User: Here are the two sequences I'm working from. The target is a phage tail protein, possibly only one domain of it.
Target: MTNSNTMLHVEQAAFILAKKFPNLVRCRDYWVAHPVHKQTLEQIKTAWVPIWLPAGIPQPTPADLLAWWPEFEAEYALIEASENVRRQRDALLAEVDPLVERAADAGDADREVALRRYRAALRDVPQQVGFPLDVVWPQFPA
The binder is a 68-residue minibinder.
Starting binder: MRVIRVKLDGRSLTLYLHIPGFEEESSSEIERFLKSKGFVVIRFNLPPDADLEESLKRILELLEELLE

Backbone model:
Amino acid sequence: MTNSNTMLHVEQAAFILAKKFPNLVRCRDYWVAHPVHKQTLEQIKTAWVPIWLPAGIPQPTPADLLAWWPEFEAEYALIEASENVRRQRDALLAEVDPLVERAADAGDADREVALRRYRAALRDVPQQVGFPLDVVWPQFPA
Amino acid sequence: MRVIRVKLDGRSLTLYLHIPGFEEESSSEIERFLKSKGFVVIRFNLPPDADLEESLKRILELLEELLE
Repeated sequence: MTNSNTMLHVEQAAFILAKKFPNLVRCRDYWVAHPVHKQTLEQIKTAWVPIWLPAGIPQPTPADLLAWWPEFEAEYALIEASENVRRQRDALLAEVDPLVERAADAGDADREVALRRYRAALRDVPQQVGFPLDVVWPQFPA
Repeated sequence: MRVIRVKLDGRSLTLYLHIPGFEEESSSEIERFLKSKGFVVIRFNLPPDADLEESLKRILELLEELLE
């Protein structure tokens, strides 16, 4: 069952355009956007291409983007999941780095070892068999 | 077209625009939407490498040409 009421985010539209027109460059040849509600700032219409500069190529419509989306949806989901996991992993790495330094400065060897193991496991998250859809996050040492 | 407000939040550029409420001949569904609303709010996401000021200037130039 297709979902004809799906609203594309601007990044999904940009992904479709990059795939359909690999010789065109976002923010040089075209721009993608979507309208939002004046007050809530929620997206109210699917993403569109308000600015399209290529000569001789018809400007994609919102209907075109929606029709093309099913072809790329699975690939986009994997890329988005990977980026989300890496972003979360990087945030956790940034939090743990000063804790390792603090444990080392205090001479708390057991704490330092535990934190370094946790940090190493974080670095290895992208190498997990389940990455990026089924990630097992290391447990923060108490 | 008048720019009422520009808001930047990370890579998201939100434009608050006043566009005159009467219509001229329009060539696209997008142009008709913009011209029919009077006040619209539009969100662009900018790529990580985009210069904010140059992107804003270019977007406004191109929207003005579209609405001409």
Where does it sit, and how do we know?

Model: It sits on a largely greasy surface. The target offers Trp31, Trp48, Pro50, Ile51 and Leu53 from loops, a strand at His34 to Val36, and two nearby lysines, Lys38 and Lys45. The binder lays its third strand along the target's strand, with Val41 and Arg43 pairing backbone to backbone with Val36 and His34, and its two helices cover the loops. All of this is computed, not measured: the structures are models, and each substitution's effect is inferred from how a structure prediction model scores the interface. The starting design is the first baseline.

User: Take Leu62 to Val. What is Leu62 doing?

Model: Leu62, on the binder's second helix, rests against the target's Trp31, Ile51 and Leu53. The valine mutant scores below the baseline, which stays. Its interface isn't modelled reliably enough to read new contacts. Valine is shorter than leucine, so it may fill less of this pocket.

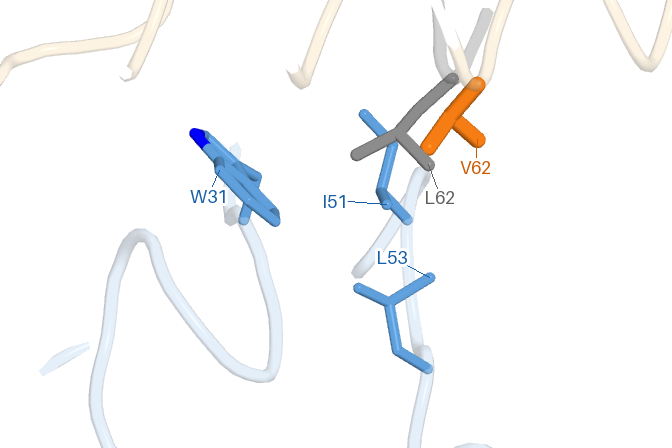
Leu62 to Val on the binder, with target residues Trp31, Ile51 and Leu53; old side chain gray, new one orange, target residues blue. Each close-up shows one of several predicted models, with close polar atoms joined by dashes; some don't hold up in repeat predictions, and the text doesn't count them.

User: And Arg43 to Lys, on the third strand? That keeps the positive charge.

Model: Arg43's backbone pairs with the target's His34. Its side chain lies against His34 and Val36 and hydrogen-bonds to the backbone of Leu41. The lysine mutant underperforms the baseline in silico, so arginine stays. The new contacts can't be read with confidence. One plausible reason is that lysine, though also charged, has fewer hydrogen-bonding groups than arginine.

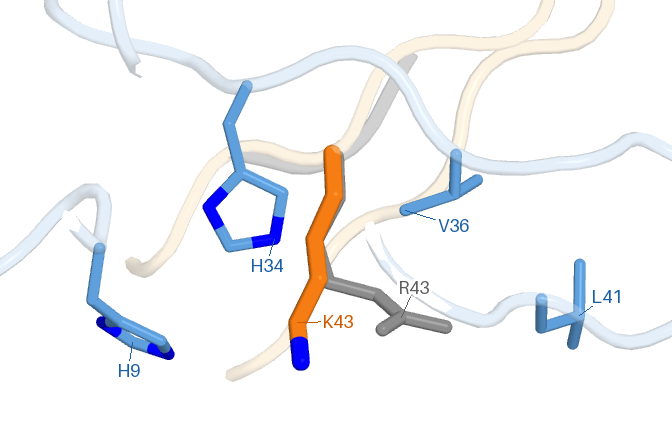
Arg43 to Lys on the binder, with target residues His9, His34, Val36 and Leu41.

User: What about a much larger side chain nearby, Val41 to Trp?

Model: Val41 pairs through its backbone with the target's Val36, and its side chain touches Val36 and Lys38. With tryptophan there, the mutant scores below the baseline and isn't carried forward. Again the modelled interface is too uncertain to describe. Tryptophan's bulk may simply be too much for a place that a small valine fills.

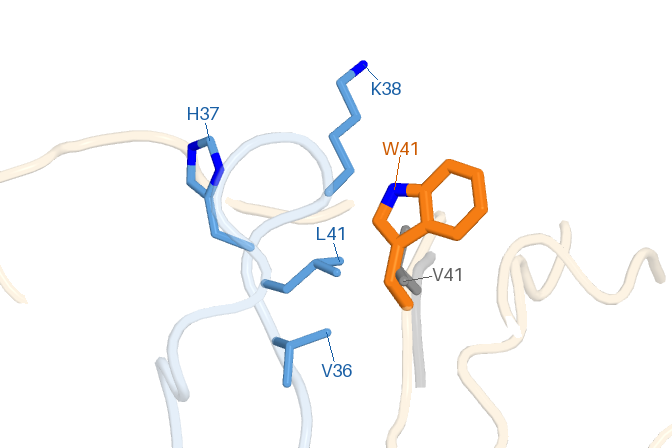
Val41 to Trp on the binder, with target residues Val36, His37, Lys38 and Leu41.

User: Next is Phe33 to Tyr, on the first helix. It adds only a hydroxyl.

Model: Phe33 lies against the target's Pro35, Lys45 and Trp48. The tyrosine mutant scores above the baseline and becomes the new one. Tyr33 touches the same three residues, so the contacts don't explain the gain. The added polar group may suit a spot that has a lysine beside its greasy neighbours.

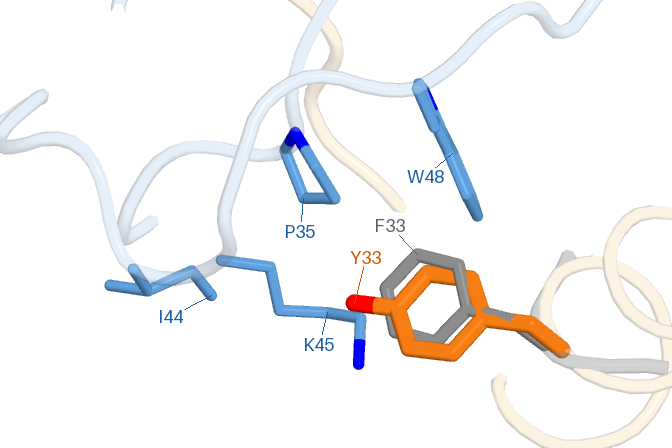
Phe33 to Tyr on the binder, with target residues Pro35, Ile44, Lys45 and Trp48.

User: With Tyr33 in place, try Arg58 to His.

Model: Arg58, on the second helix, lies against the target's Trp31. The histidine mutant scores below the baseline, so Arg58 remains. His58 actually touches more, reaching Trp31, Ile51 and Leu53, and the binder's Ile42, Ala50 and Ser55 gain contacts too. But the whole pose shifts: Ile30 loses Trp48, and Tyr33 loses Pro35 and Lys45. Histidine is shorter than arginine, and the shift may reflect that lost length.

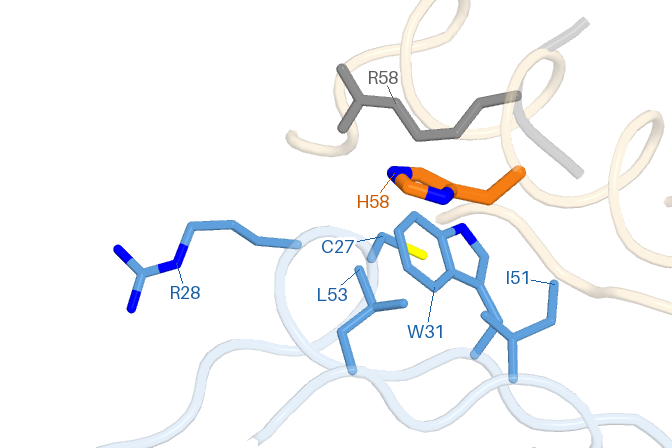
Arg58 to His on the binder, with target residues Cys27, Arg28, Trp31, Ile51 and Leu53.

User: If a hydroxyl goes in at 33, does it also go in at 39? I mean Phe39 to Tyr.

Model: Phe39 is in a loop, against the target's Lys38. Here the mutant falls far below the baseline and is dropped. No trustworthy contacts can be read for Tyr39. The likeliest difference is polarity, since the hydroxyl makes tyrosine less greasy than phenylalanine.

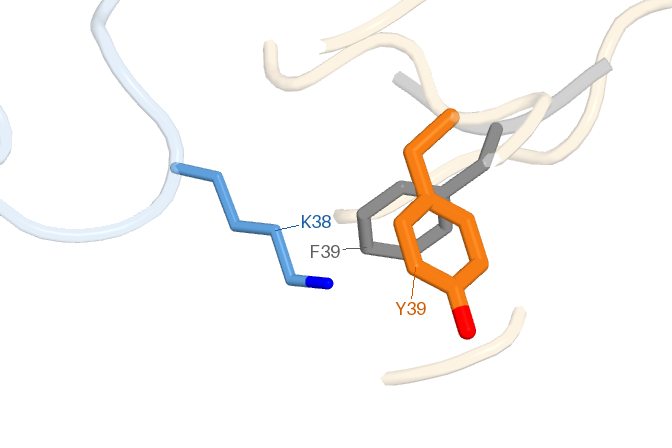
Phe39 to Tyr on the binder, with target residue Lys38.

User: Tyr16 to Ile, then. Is Tyr16 even part of the interface?

Model: Only at its edge: from the second strand it makes slight contact with the target's Lys38 and Leu41. Even so, the isoleucine mutant scores far below the baseline, which doesn't change. The variant's interface is not predicted with confidence. Isoleucine has neither the aromatic ring nor the hydroxyl, and losing them may matter, though such slight contacts hardly account for so large a drop.

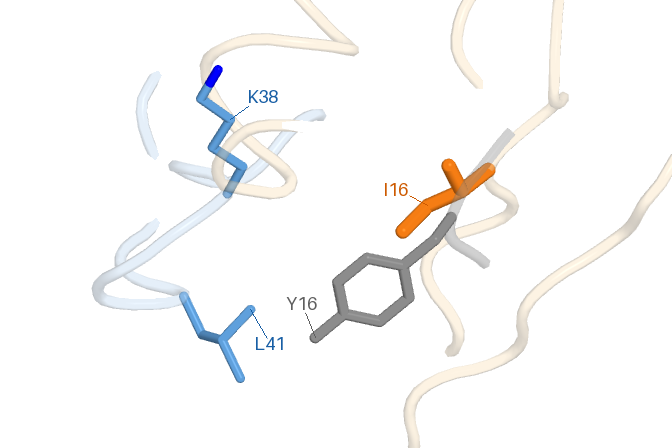
Tyr16 to Ile on the binder, laid onto the earlier design's pose, with target residues Lys38 and Leu41.

User: Back to position 58, this time Arg58 to Leu. Trp31 is greasy, after all.

Model: That is the case for it, since Trp31 is the one target residue Arg58 touches. In the predictions, though, the leucine mutant is far below the baseline, and arginine stays. Its contacts can't be read reliably. Like histidine, leucine is shorter than arginine, and it also gives up the charge.

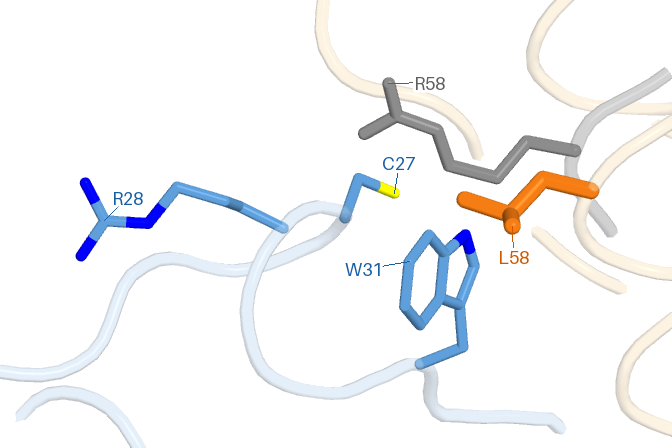
Arg58 to Leu on the binder, with target residues Cys27, Arg28 and Trp31.

User: How about trimming a loop residue, Pro47 to Ala?

Model: Pro47 sits against the target's Cys27. The alanine mutant scores level with the baseline, so the baseline is kept. Ala47 touches Arg26 as well as Cys27, and the binder's Leu46 and Ala50 also reach Cys27. These small extra contacts bring no predicted gain, which suggests that this spot is tolerant of a smaller side chain.

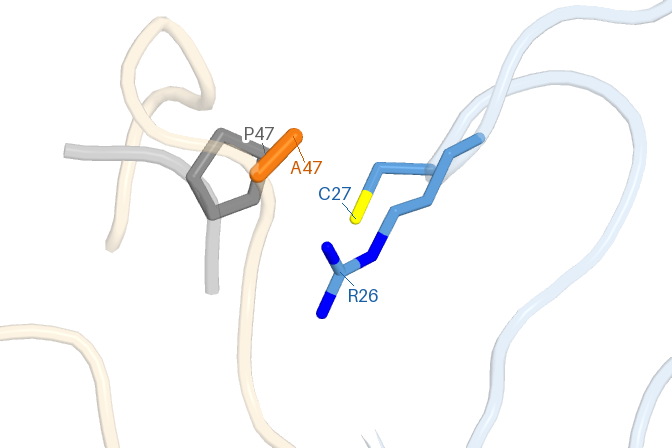
Pro47 to Ala on the binder, with target residues Arg26 and Cys27.

User: Now three substitutions at once: Gly38 to Pro, Ile59 to Leu and Leu67 to Phe.

Model: Only Ile59 touches the target, at Trp31. Gly38 is in a loop and Leu67 is near the end of the second helix, both without lasting contact. The triple mutant outperforms the baseline in silico and replaces it. Leu59 still meets Trp31, and positions 38 and 67 still touch nothing. Elsewhere, Tyr33 gains Ile44 but loses Trp48, Ile42 gains Trp48, and Asn45 gains Glu11, while Ile30 loses Pro50 and Arg43 loses its hydrogen bond to Leu41's backbone. Because the three came together, none can be credited alone.

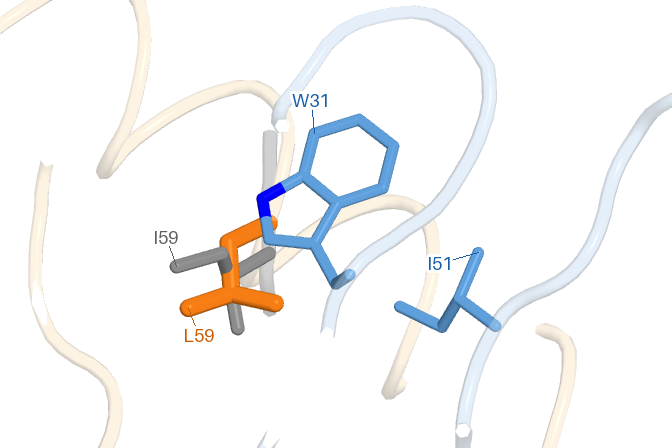
Ile59 to Leu on the binder, with target residues Trp31 and Ile51.

User: On that new baseline, what does Glu29 to Pro do?

Model: Glu29 is on the first helix and has no lasting contact with the target. The proline mutant scores below the baseline and is set aside. Pro29 touches nothing either, but its neighbours suffer: Tyr33 loses Ile44 and Leu34 loses Trp48. Proline often fits poorly in a helix, so it may disturb the residues that follow.

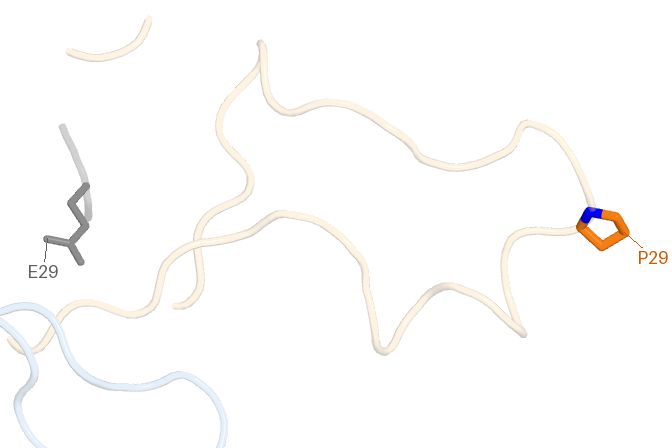
Glu29 to Pro, with the old binder laid onto the new pose; no target residue is close enough to be drawn.

User: Another triple: Asn45 to Arg, Pro47 to Glu and Leu59 to Val.

Model: All three old residues touch the target. Asn45 contacts and hydrogen-bonds to Glu11, and its backbone bonds to Arg26. Pro47 meets Arg26 and Cys27, and Leu59 meets Trp31. The mutant scores far below the baseline, which holds. The binder is now modelled in a different pose, with Arg45 only grazing Glu83 and the other two new residues touching nothing. The loss belongs to the set, and the predictions don't say which substitution causes it.

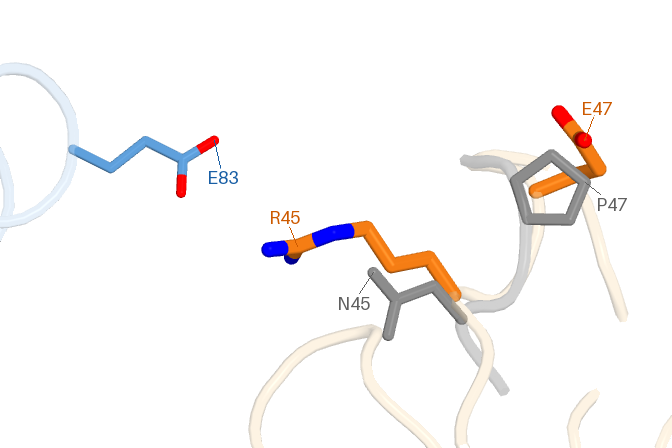
Asn45 to Arg and Pro47 to Glu, with the old binder laid onto the new pose and target residue Glu83.

User: Val40 to Asp next. Val40 is on the third strand but doesn't touch the target, does it?

Model: Not in any lasting way. The aspartate mutant nevertheless lands far below the baseline, so valine stays. Asp40 makes only a faint contact with Lys38, while Ile30 loses Trp48 and Tyr33 loses Ile44 and Lys45. Putting a charge where a greasy residue was may upset the binder's own packing, which would explain losses at a distance.

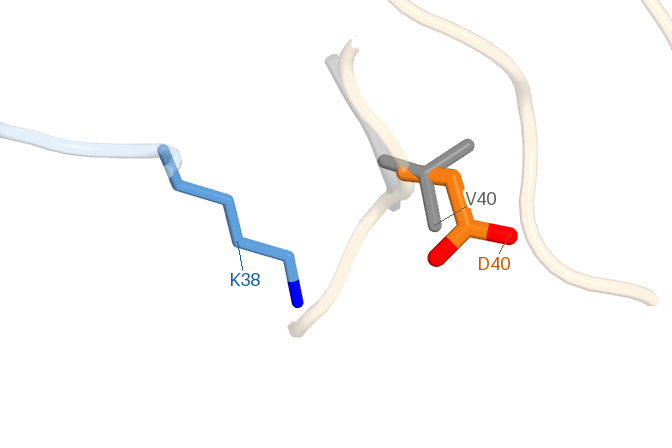
Val40 to Asp on the binder, with target residue Lys38.

User: And Thr14 to Ile, on the second strand?

Model: Thr14 has no lasting contact with the target either. This mutant scores above the baseline and takes its place. Ile14 now rests on Leu41, and Ile42 gains Pro35, though Arg43 loses its contact with Val36. The simplest reading is that a greasy side chain suits a greasy neighbour better than threonine's polar one.

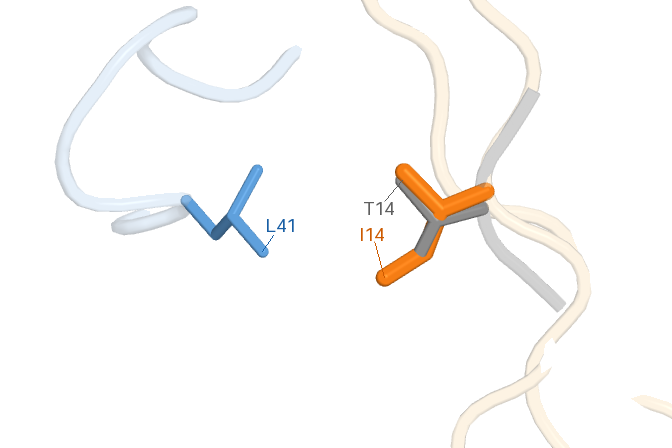
Thr14 to Ile on the binder, with target residue Leu41.

User: With Ile14 kept, consider Leu63 to Tyr on the second helix.

Model: Leu63 rests on the target's Ile51. The tyrosine mutant scores far below the baseline and isn't adopted. Tyr63 still meets Ile51, and Ile42 and Leu66 pick up Ala33 and Ile51. Against that, Glu29 loses a salt bridge with Lys45, Ile30 loses Trp48 and Tyr33 loses Pro35. The larger side chain may be pushing the first helix out of place.

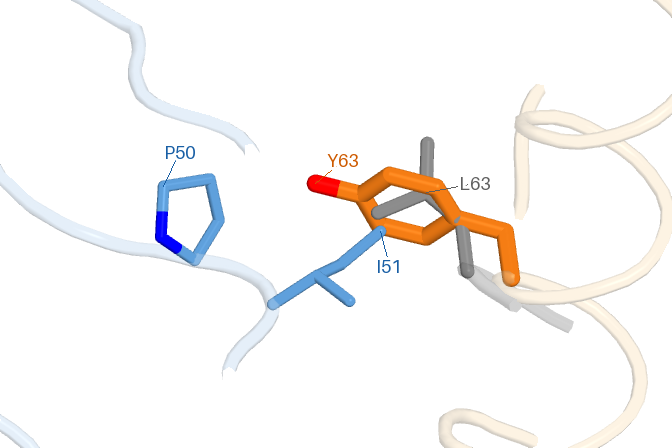
Leu63 to Tyr on the binder, with target residues Pro50 and Ile51.

User: Position 39 again, now Phe39 to Asn.

Model: Phe39 still covers the target's Lys38. The asparagine mutant underperforms the baseline, and phenylalanine stays. Asn39 makes no lasting contact, and the same three first-helix contacts vanish: Glu29 with Lys45, Ile30 with Trp48, Tyr33 with Pro35. Asparagine, like tyrosine, is more polar than phenylalanine, which fits both results here.

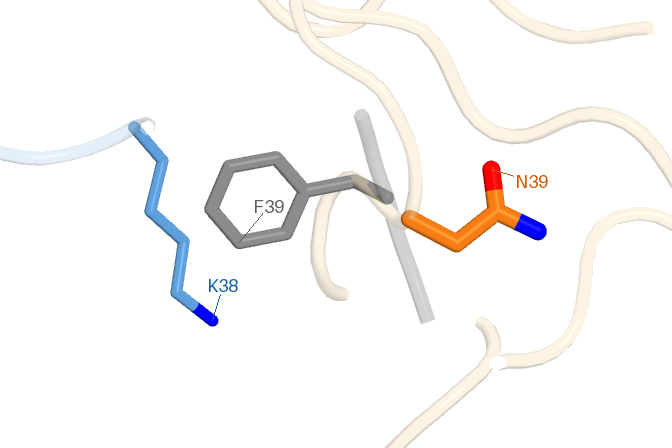
Phe39 to Asn on the binder, with target residue Lys38.

User: Lys7 to Trp, on the first strand?

Model: Lys7 lies along the target's Leu41. The tryptophan mutant comes out far below the baseline, so Lys7 remains. Trp7 loses Leu41 altogether, and contacts go elsewhere too: Glu29 with Lys45, Tyr33 with Pro35, Phe39 with Lys38. A bulky, uncharged ring is a poor stand-in for a slim, charged chain, and it may not fit here.

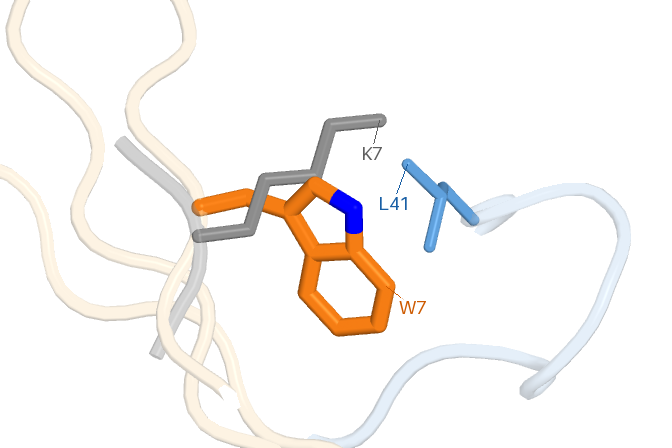
Lys7 to Trp on the binder, with target residue Leu41.

User: The baseline has changed a lot since Leu62 to Val was first asked about. Does it look different now?

Model: Leu62 still touches Trp31, Ile51 and Leu53. On this baseline the valine mutant scores far below, a larger drop than before, and leucine stays. This time the contacts are readable: Val62 keeps Trp31 and Ile51 but loses Leu53, as a shorter side chain might.

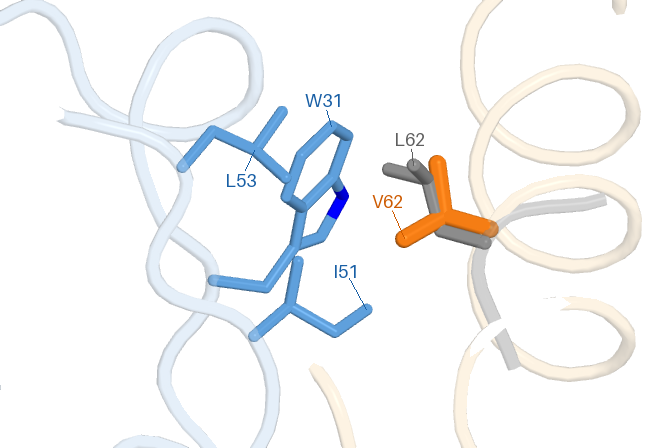
Leu62 to Val on the later baseline, with target residues Trp31, Ile51 and Leu53.

User: Then Leu62 to Glu, a charge among those same three residues?

Model: It scores about the same as the baseline, so Leu62 is kept. Glu62 holds on to Ile51 and Leu53 and gives up Trp31. Glutamate is longer than valine, so at this position reach may count for more than greasiness.

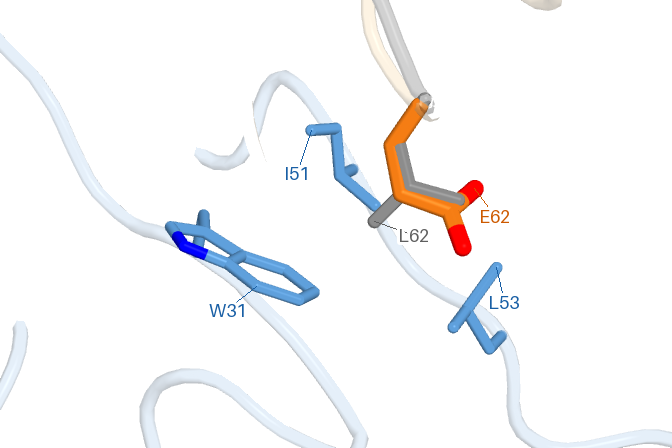
Leu62 to Glu on the binder, with target residues Trp31, Ile51 and Leu53.

User: So which design is the best overall?

Model: The one with Ile14, Tyr33, Pro38, Leu59 and Phe67. It scores far above the starting design in silico, but whether it really binds is unknown.
Best design: MRVIRVKLDGRSLILYLHIPGFEEESSSEIERYLKSKPFVVIRFNLPPDADLEESLKRLLELLEELFE

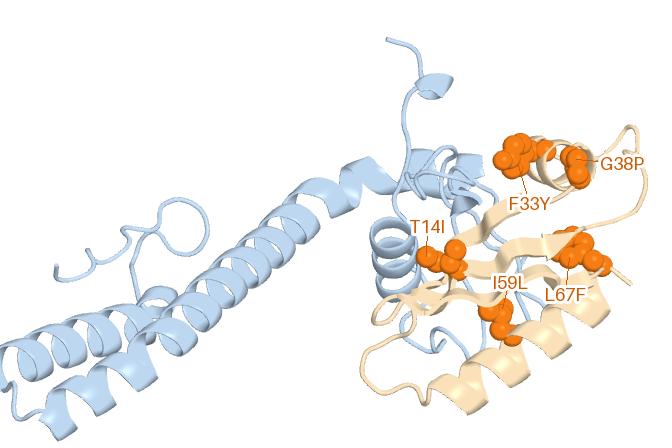
The whole complex, target pale blue and binder pale orange, with side chains that differ from the start as orange spheres.

User: What does this target want from a binder, then?

Model: The predictions favor a third strand that pairs with the target's strand at His34 and Val36, with a small valine at 41 and arginine rather than lysine at 43. On the first helix they favor tyrosine at 33, near Pro35, Ile44 and Lys45. At 39 they favor a plain phenylalanine over Lys38, since both more polar replacements lose. Around Leu41 they favor isoleucine at 14, lysine at 7 and tyrosine at 16.

On the second helix, the predictions favor long side chains: arginine at 58 against Trp31, and leucine at 62, where glutamate is level but valine loses twice. Leucine beats tyrosine at 63. Leucine at 59 comes with a gain, but only alongside Pro38 and Phe67, so its own share is unknown. Position 47 accepts alanine, while glutamate there was tried only within a losing set.

What the predictions disfavor is tryptophan at 7 or 41, proline at 29, and a charge at 40. Those last two positions barely meet the target when changed, a reminder that a substitution can cost a predicted interface without sitting in it.